The target was PCu(A)C, a copper chaperone from Betaproteobacteria. The site lay across several of its strands and adjoining loops, and the binder was a nanobody. All structures and binding effects described here were computed, not measured.

Target sequence: MNLGSVACALLLGAAASAWAGSGDVLANNPWLRESVPGQDTASLQMNLTSIRPARLVAVSSPLSAAVKIQRLYPERGKVKAREVDSLRLPKRYTVVFGDKDFALMLVGLKKQLNAGDRVPVSLTVEFSDKRTLKLDIEAEVKPLDLSYKHYRGREVQDHR

Starting nanobody: QVQLVESGGGLVQAGGSLRLSCAASGFTSIINFHAWYRQAPGKEREWVAAISSDSSSKKYADSVKGRFTISRDNAKNTVYLQMNSLKPEDTAVYYCYVNNLGAYWGQGTQVTVSA

Predicted starting complex, target first:
């Protein structure tokens, strides 16, 4: 049974209650933006940390045809994306998806993502000893900020 | 790095036409999902039209269907909104939206349709 983000707890002196192996990988704050009609892709935002050297080797969701793992890098003043088969998770280093370095792209969305939805996502992590962990998480769908107002009017300071 | 620039807004009489452009830069090899939104004074920003990342599907809000056409020119990394048979209720600031690695909005271009 693999649940989403798992906190590592070590209880010494009580072997029956000792927590081991269940908190090796933490997926923190997984979320997606609400989609618009006809939108076929979505970027999964997430922080992923492994306490042991590992690789993210697969990502999937029932709400998309595929999930692409991408590295982002600048090239001649532009952002270039390269799909990779797997991504290193260095020991105790948080990998941030949905920022300037890495992306998880759901492609072929099967339905519109509505604010408040919970989207199932499965991560497969391979450790250096070749054992794998399947981590099932739910991403929260957050509303688009459609109410953004950029106030450009001057504040009234007319009393002088 | 990522920059969206709308153009083509202006003042037009009812029944007229305008073509809006949204030029995207800062991407090198990207199939982008694009949409147009609009916001009239005192109203919430509303979706107008969208084109899928592979251009195989185009969608329109009911209020503009049959009058507006979304298209793209991938060589120029530019998306267009052809607006025909304009009505005063189409008056709004029109925003380009791109969803790929993140969500990006343009600064908006004003469209004003006079009676």
């Amino acid at each position: 049974m693999n649940l989403g983000s798992v906190a590592c707890a070590l209880l010494l002196g009580a072997a029956a209650s000792a927590w081991a192996g269940s908190g090796d990988v933490l997926a923190n704050n997984p979320w997606l933006r609400e989609s618009v009609p006809g939108q076929d892709t979505a970027s999964l935002q997430m922080n992923l940390t492994s306490i042991r050297p590992a690789r993210l080797v697969a990502v999937s969701s029932p709400l998309s045809a595929a999930v692409k793992i991408q590295r982002l890098y600048p090239e001649r003043g532009k952002v270039k994306a390269r799909e990779v088969d797997s991504l290193r998770l260095p020991k105790r280093y948080t990998v941030v998806f949905g920022d300037k370095d890495f992306a998880l792209m759901l492609v072929g969305l099967k339905k519109q993502l509505n604010a408040g939805d919970r989207v199932p996502v499965s991560l497969t992590v391979e450790f250096s000893d070749k054992r794998t962990l399947k981590l099932d998480i739910e991403a929260e769908v957050k509303p688009l900020d459609l109410s953004y107002k950029h106030y450009r009017g001057r504040e009234v300071q007319d009393h002088r | 790095q990522v920059q969206l620039v709308e153009s083509g807004g202006g003042l037009v009489q009812a029944g007229g036409s305008l073509r809006l452009s949204c030029a995207a830069s800062g991407f090198t090899s990207i199939i982008n999902f694009h949409a147009w939104y609009r916001q009239a004074p005192g109203k919430e920003r509303e979706w107008v039209a969208a084109i899928s990342s592979d251009s195989s599907s185009k969608k329109y809000a009911d209020s503009v269907k049959g009058r507006f056409t979304i298209s793209r020119d991938n060589a120029k990394n530019t998306v267009y909104l052809q607006m025909n048979s304009l009505k005063p209720e189409d008056t709004a600031v029109y925003y380009c939206y791109v969803n790929n690695l993140g969500a990006y909005w343009g600064q908006g271009t004003q469209v004003t349709v006079s009676a």

Numbering is sequential along each chain, not an antibody scheme, and residues belong to the nanobody unless marked as the target's. Initially, CDR1 met target Lys78 and Val79, CDR1 and CDR2 covered the target's Val36–Asp40 loop, CDR3 reached target Arg33 and Leu72, and the framework rested against target Leu146. Each variant was built on and compared with the reference, the best design up to that point.

G26A/S52D/S53P edited Gly26, which grazed target Lys78 and Val79, Ser52, which grazed target Asp40, and Ser53, which hydrogen-bonded to that aspartate. Computed binding went down sharply, and no reliable complex emerged. Proline cannot donate the serine's hydrogen bond, and Asp52 may have repelled target Asp40.

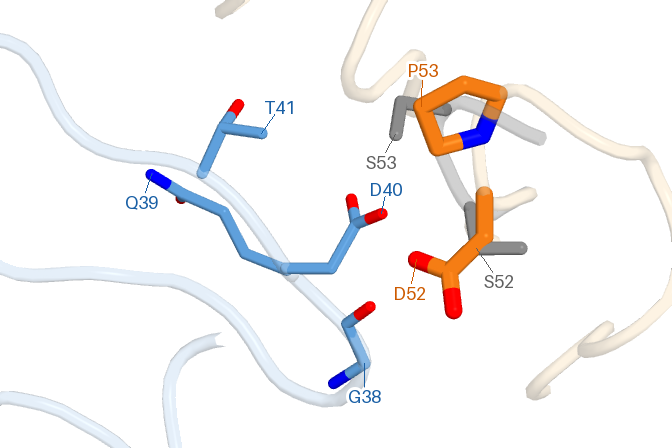
S52D/S53P laid onto the reference pose near target Gln39 and Asp40, with old side chains gray, new ones orange and target residues blue. Dashes in these pictures mark polar contacts in a single prediction; the text goes by what most predictions agree on, which may be fewer bonds.

N99E/G102R changed two CDR3 residues: Asn99, which lay against target Gln39, and Gly102, which brushed target Arg33. The variant was predicted to improve binding greatly and became the reference. In a shifted pose, Glu99 formed a salt bridge with target Arg33 and a hydrogen bond to target Gln39, while Arg102 paired with target Asp99. Matching these opposite charges probably helped, though neither edit was tested alone.

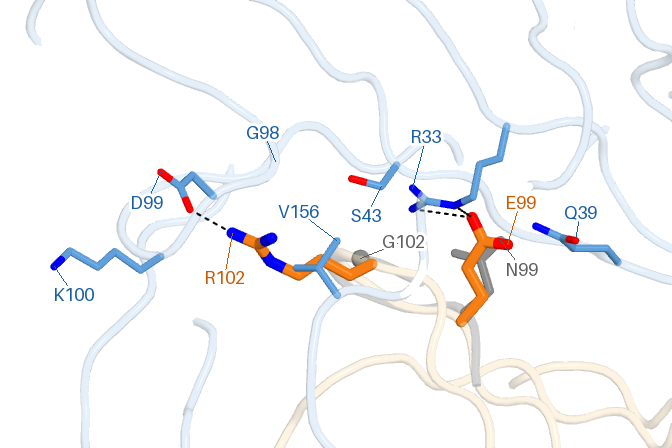
N99E/G102R beside target Arg33, Gln39 and Asp99.

F33P/S52D replaced Phe33 of CDR1, which covered target Val36, Gly38 and Gln39, and Ser52, now against target Asp40. Computed binding fell steeply. Pro33 kept only target Gln39, Asp52 found no lasting partner, and the repositioned CDR1 lost its backbone hydrogen bonds to target Val79. A smaller covering surface and an acid near target Asp40 were both plausible causes.

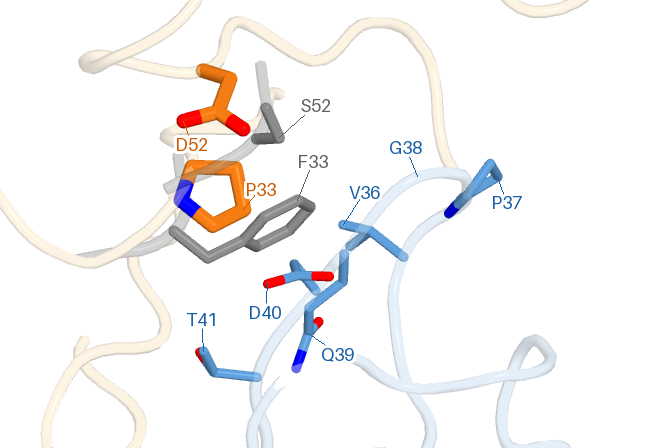
F33P/S52D at the target loop from Val36 to Thr41.

F33W/S52R/Y104P revisited those two positions and edited Tyr104, which touched target Arg154 and Glu155. It was predicted to impair binding severely. No dependable pose was available to explain why, although tryptophan might have crowded the target loop or proline distorted the base of CDR3.

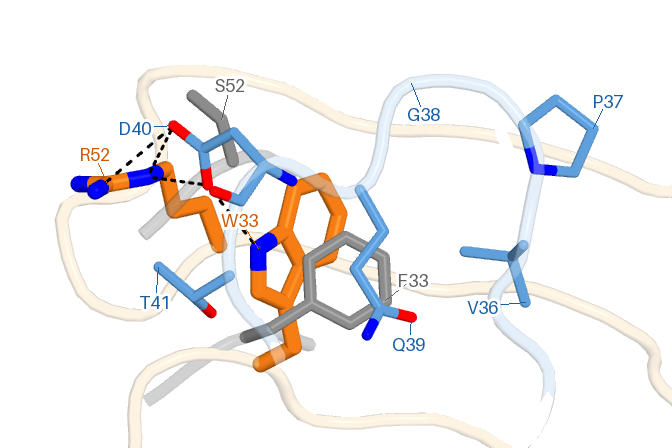
F33W/S52R near target Val36, Gln39 and Asp40.

S57T/N100L altered Ser57 in CDR2, which had no persistent contact, and Asn100 in CDR3, which skimmed target Arg33, Ser43 and Met105. Computed binding went up, and both edits entered the reference. Thr57 only grazed target Gly38, while the Leu100 backbone hydrogen-bonded to target Ser43. The pose moved, bringing Phe27 against target Val79 and Ala81. Leucine may have suited the nonpolar surface near target Met105, but a backbone bond alone did not explain the gain.

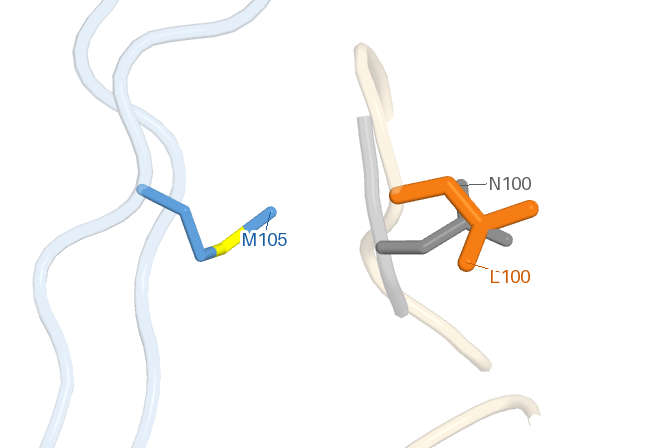
N100L beside target Met105.

K59L/L100T exchanged Lys59, which rested on target Pro37 and Gly38, and Leu100, with its backbone bond to target Ser43. Predicted binding dropped heavily, and the complex could not be modelled with confidence. Both replacements were shorter and may have lacked the necessary reach.

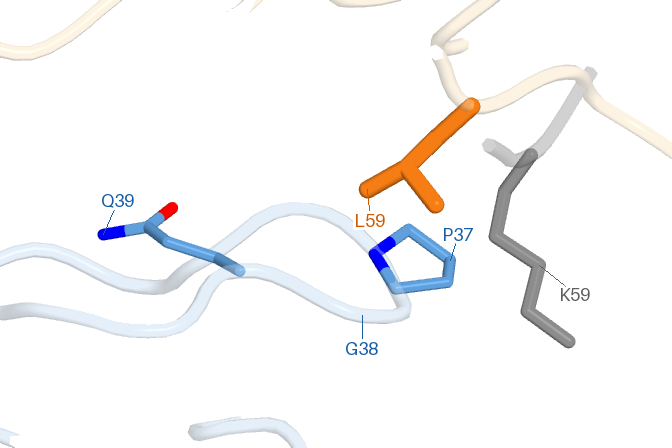
K59L near target Pro37, Gly38 and Gln39.

S52R/E99T/Y104R edited Ser52, next to target Asp40, Glu99, which bridged to target Arg33 and hydrogen-bonded to target Gln39 and Ser43, and Tyr104, by now without a stable partner. This combination was predicted to improve binding and was carried forward. Arg52 formed a salt bridge with target Asp40, Thr99 made only glancing contacts, and Arg104 made none that persisted. As the pose adjusted, Ser29 took up backbone bonding to target Val79. The new charge pair may have offset the lost one, although the earlier result with Arg52 showed that its company mattered.

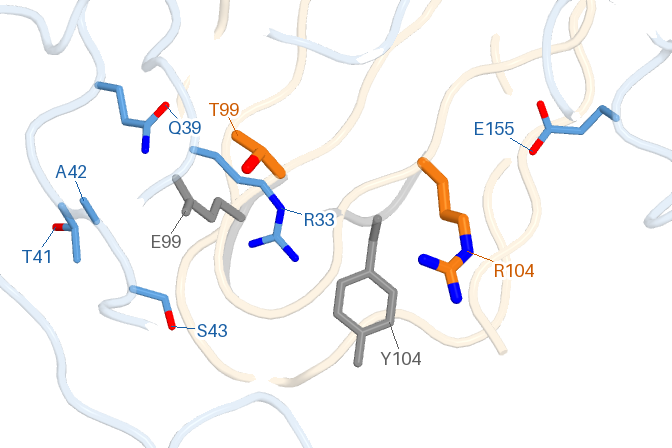
E99T/Y104R with target Arg33, Gln39, Ser43 and Glu155.

R52S/R102G restored the starting residues in place of the arginines paired with target Asp40 and Asp99. Computed binding went down by a wide margin. Ser52 had no lasting contact, Gly102 only brushed target Arg33 and Asp99, and CDR1 slipped along target Val79. The two positive side chains probably helped anchor the nanobody, though their shares could not be separated.

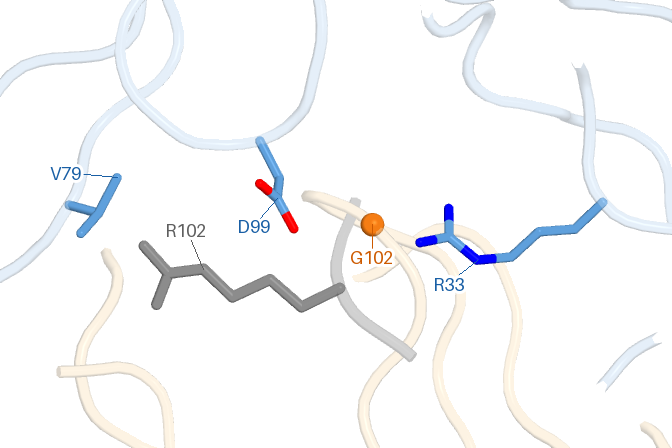
R102G near target Arg33, Val79 and Asp99.

R52Y/L101I changed Arg52, the partner of target Asp40, and Leu101, which nestled against target Leu72, Asp99 and Met105. The pair was predicted to weaken binding greatly and yielded no trustworthy pose. Tyrosine cannot form a salt bridge, and isoleucine, which branches nearer the backbone, may have fitted the leucine's niche poorly.

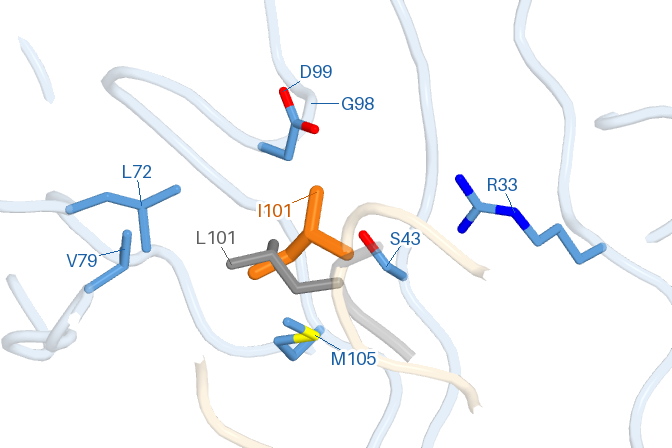
L101I laid onto the reference pose, near target Leu72, Asp99 and Met105.

F33A/R52D/R102G replaced Phe33, now against target Gln39 and Thr41, along with the arginines facing target Asp40 and Asp99. A large fall in computed binding followed. Ala33 retained only target Gln39, and Gly102 no longer held target Asp99. Asp52 hydrogen-bonded to the target backbone at Asp40 and Thr41, but sat close to the negative Asp40 side chain. Those bonds apparently could not make up for the repulsion and lost contacts.

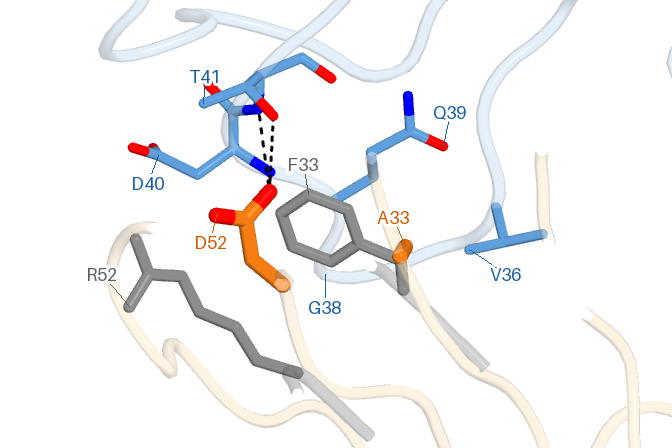
F33A/R52D beside target Gln39, Asp40 and Thr41.

K59Y/R102S substituted Lys59, on target Pro37 and Gly38, and Arg102, which engaged both the backbone and side chain of target Asp99. Computed binding went down substantially. Tyr59 hydrogen-bonded to the target Gly38 backbone but left target Pro37, and Ser102 kept just a hydrogen bond to target Asp99. A short, neutral residue was probably a poor substitute at position 102, though Tyr59 may have shared the blame.

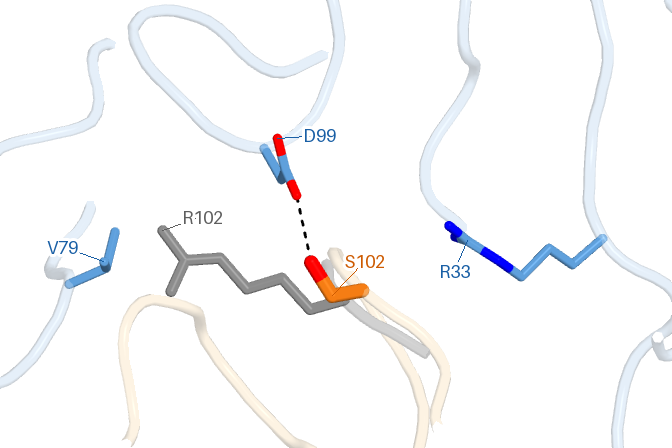
R102S near target Arg33, Val79 and Asp99.

Y97S/L100F edited Tyr97, which contacted target Val36 and Leu144, and Leu100, which in this reference lay against target Thr41, Ala42 and Met105 and made a backbone bond to target Arg33. The edits were predicted to impair binding markedly. Ser97 scarcely reached target Leu144, Phe100 kept only target Met105, and the pose moved. Serine likely left a nonpolar patch uncovered, while the rigid ring may not have fitted where leucine had.

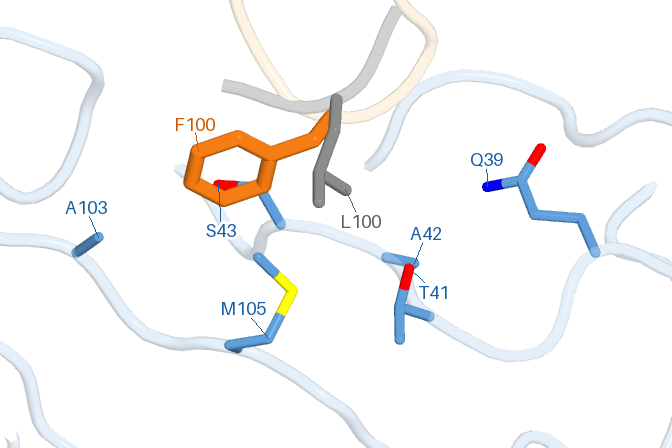
L100F with target Thr41, Ala42 and Met105.

I30V/F33D/L100Y changed Ile30, on target Ala81, Phe33, on target Gln39 and Thr41, and Leu100, on target Thr41, Ala42 and Met105. Computed binding declined sharply. Val30 and Tyr100 had no stable contacts in the altered pose, although Asp33 stayed against target Gln39 and hydrogen-bonded to the target Asp40 backbone. Position 100 again seemed ill suited to a ring, and the added acid may also have been costly.

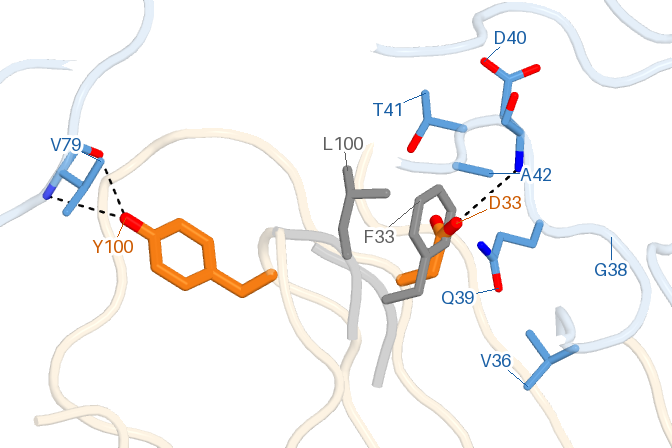
F33D/L100Y near target Gln39, Asp40, Thr41 and Ala42.

I30Q/R102K replaced Ile30, against target Ala81, and Arg102, salt-bridged to target Asp99. Computed binding was essentially unchanged, and the reference was retained. Gln30 grazed target Val79 and Lys80, while Lys102 lay against target Asp99 without a salt bridge. This suggested that position 30 was tolerant, and that a long, positive side chain at 102 mattered more than the exact bond.

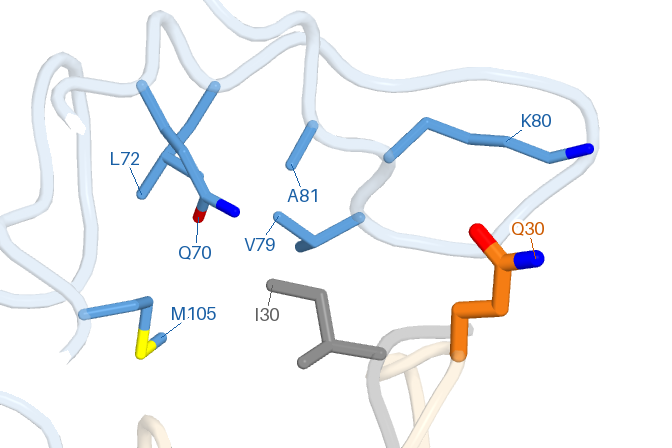
I30Q near target Val79, Lys80 and Ala81.

L100M/L101F edited the neighboring leucines, which together covered target Thr41, Ala42, Leu72, Asp99 and Met105. It was predicted to impair binding considerably. Phe101 extended its contacts to target Val79 and Ala103, but Met100 only skimmed target Arg33 and Ser43, and Thr28 and Ser29 lost their hold on target Val79 and Lys80. The larger ring may have displaced CDR1, and methionine apparently did not reproduce leucine's fit.

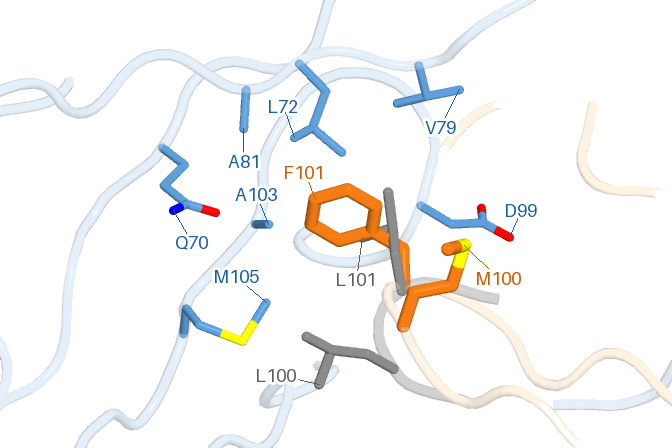
L100M/L101F with target Leu72, Val79, Ala103 and Met105.

The best design overall was the reference established by S52R/E99T/Y104R. It differed from the start by S52R/S57T/N99T/N100L/G102R/Y104R, and had far better predicted binding and a confidently modelled interface.

Final nanobody: QVQLVESGGGLVQAGGSLRLSCAASGFTSIINFHAWYRQAPGKEREWVAAIRSDSSTKKYADSVKGRFTISRDNAKNTVYLQMNSLKPEDTAVYYCYVTLLRARWGQGTQVTVSA

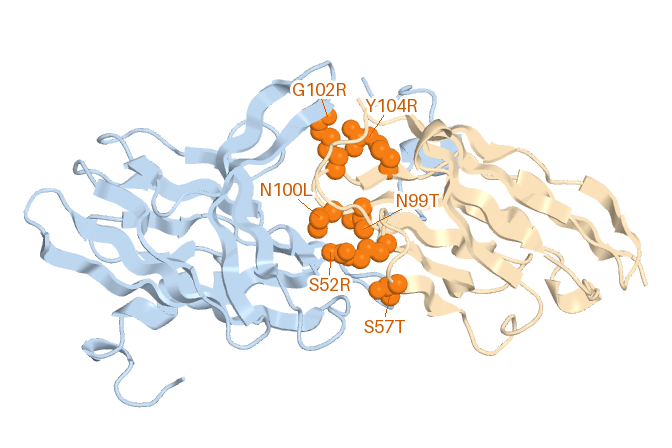
The whole final complex, with the target pale blue, the nanobody pale orange and side chains that differ from the start shown as orange spheres.

The predictions favored a nonpolar center flanked by positive charges: leucines at 100 and 101 against the surface around target Met105 and Leu72, arginine at 52 facing target Asp40, and arginine or lysine at 102 facing target Asp99. The best model also used Phe33 and Lys59 along the target's Pro37–Thr41 loop, Tyr97 and Tyr37 against target Val36 and Leu144, Arg45 and Trp105 against target Leu146, and the Ser29 backbone against target Val79. Positions 30, 99 and 104 appeared more flexible in their requirements.

The predictions disfavored an acid at 52, short neutral residues at 102, rings or other substitutes for the two leucines, and replacement of Phe33, Lys59 or Tyr97. Because every variant combined edits, these preferences were inferences, firmest where a pattern recurred, as at positions 33, 52, 100 and 102.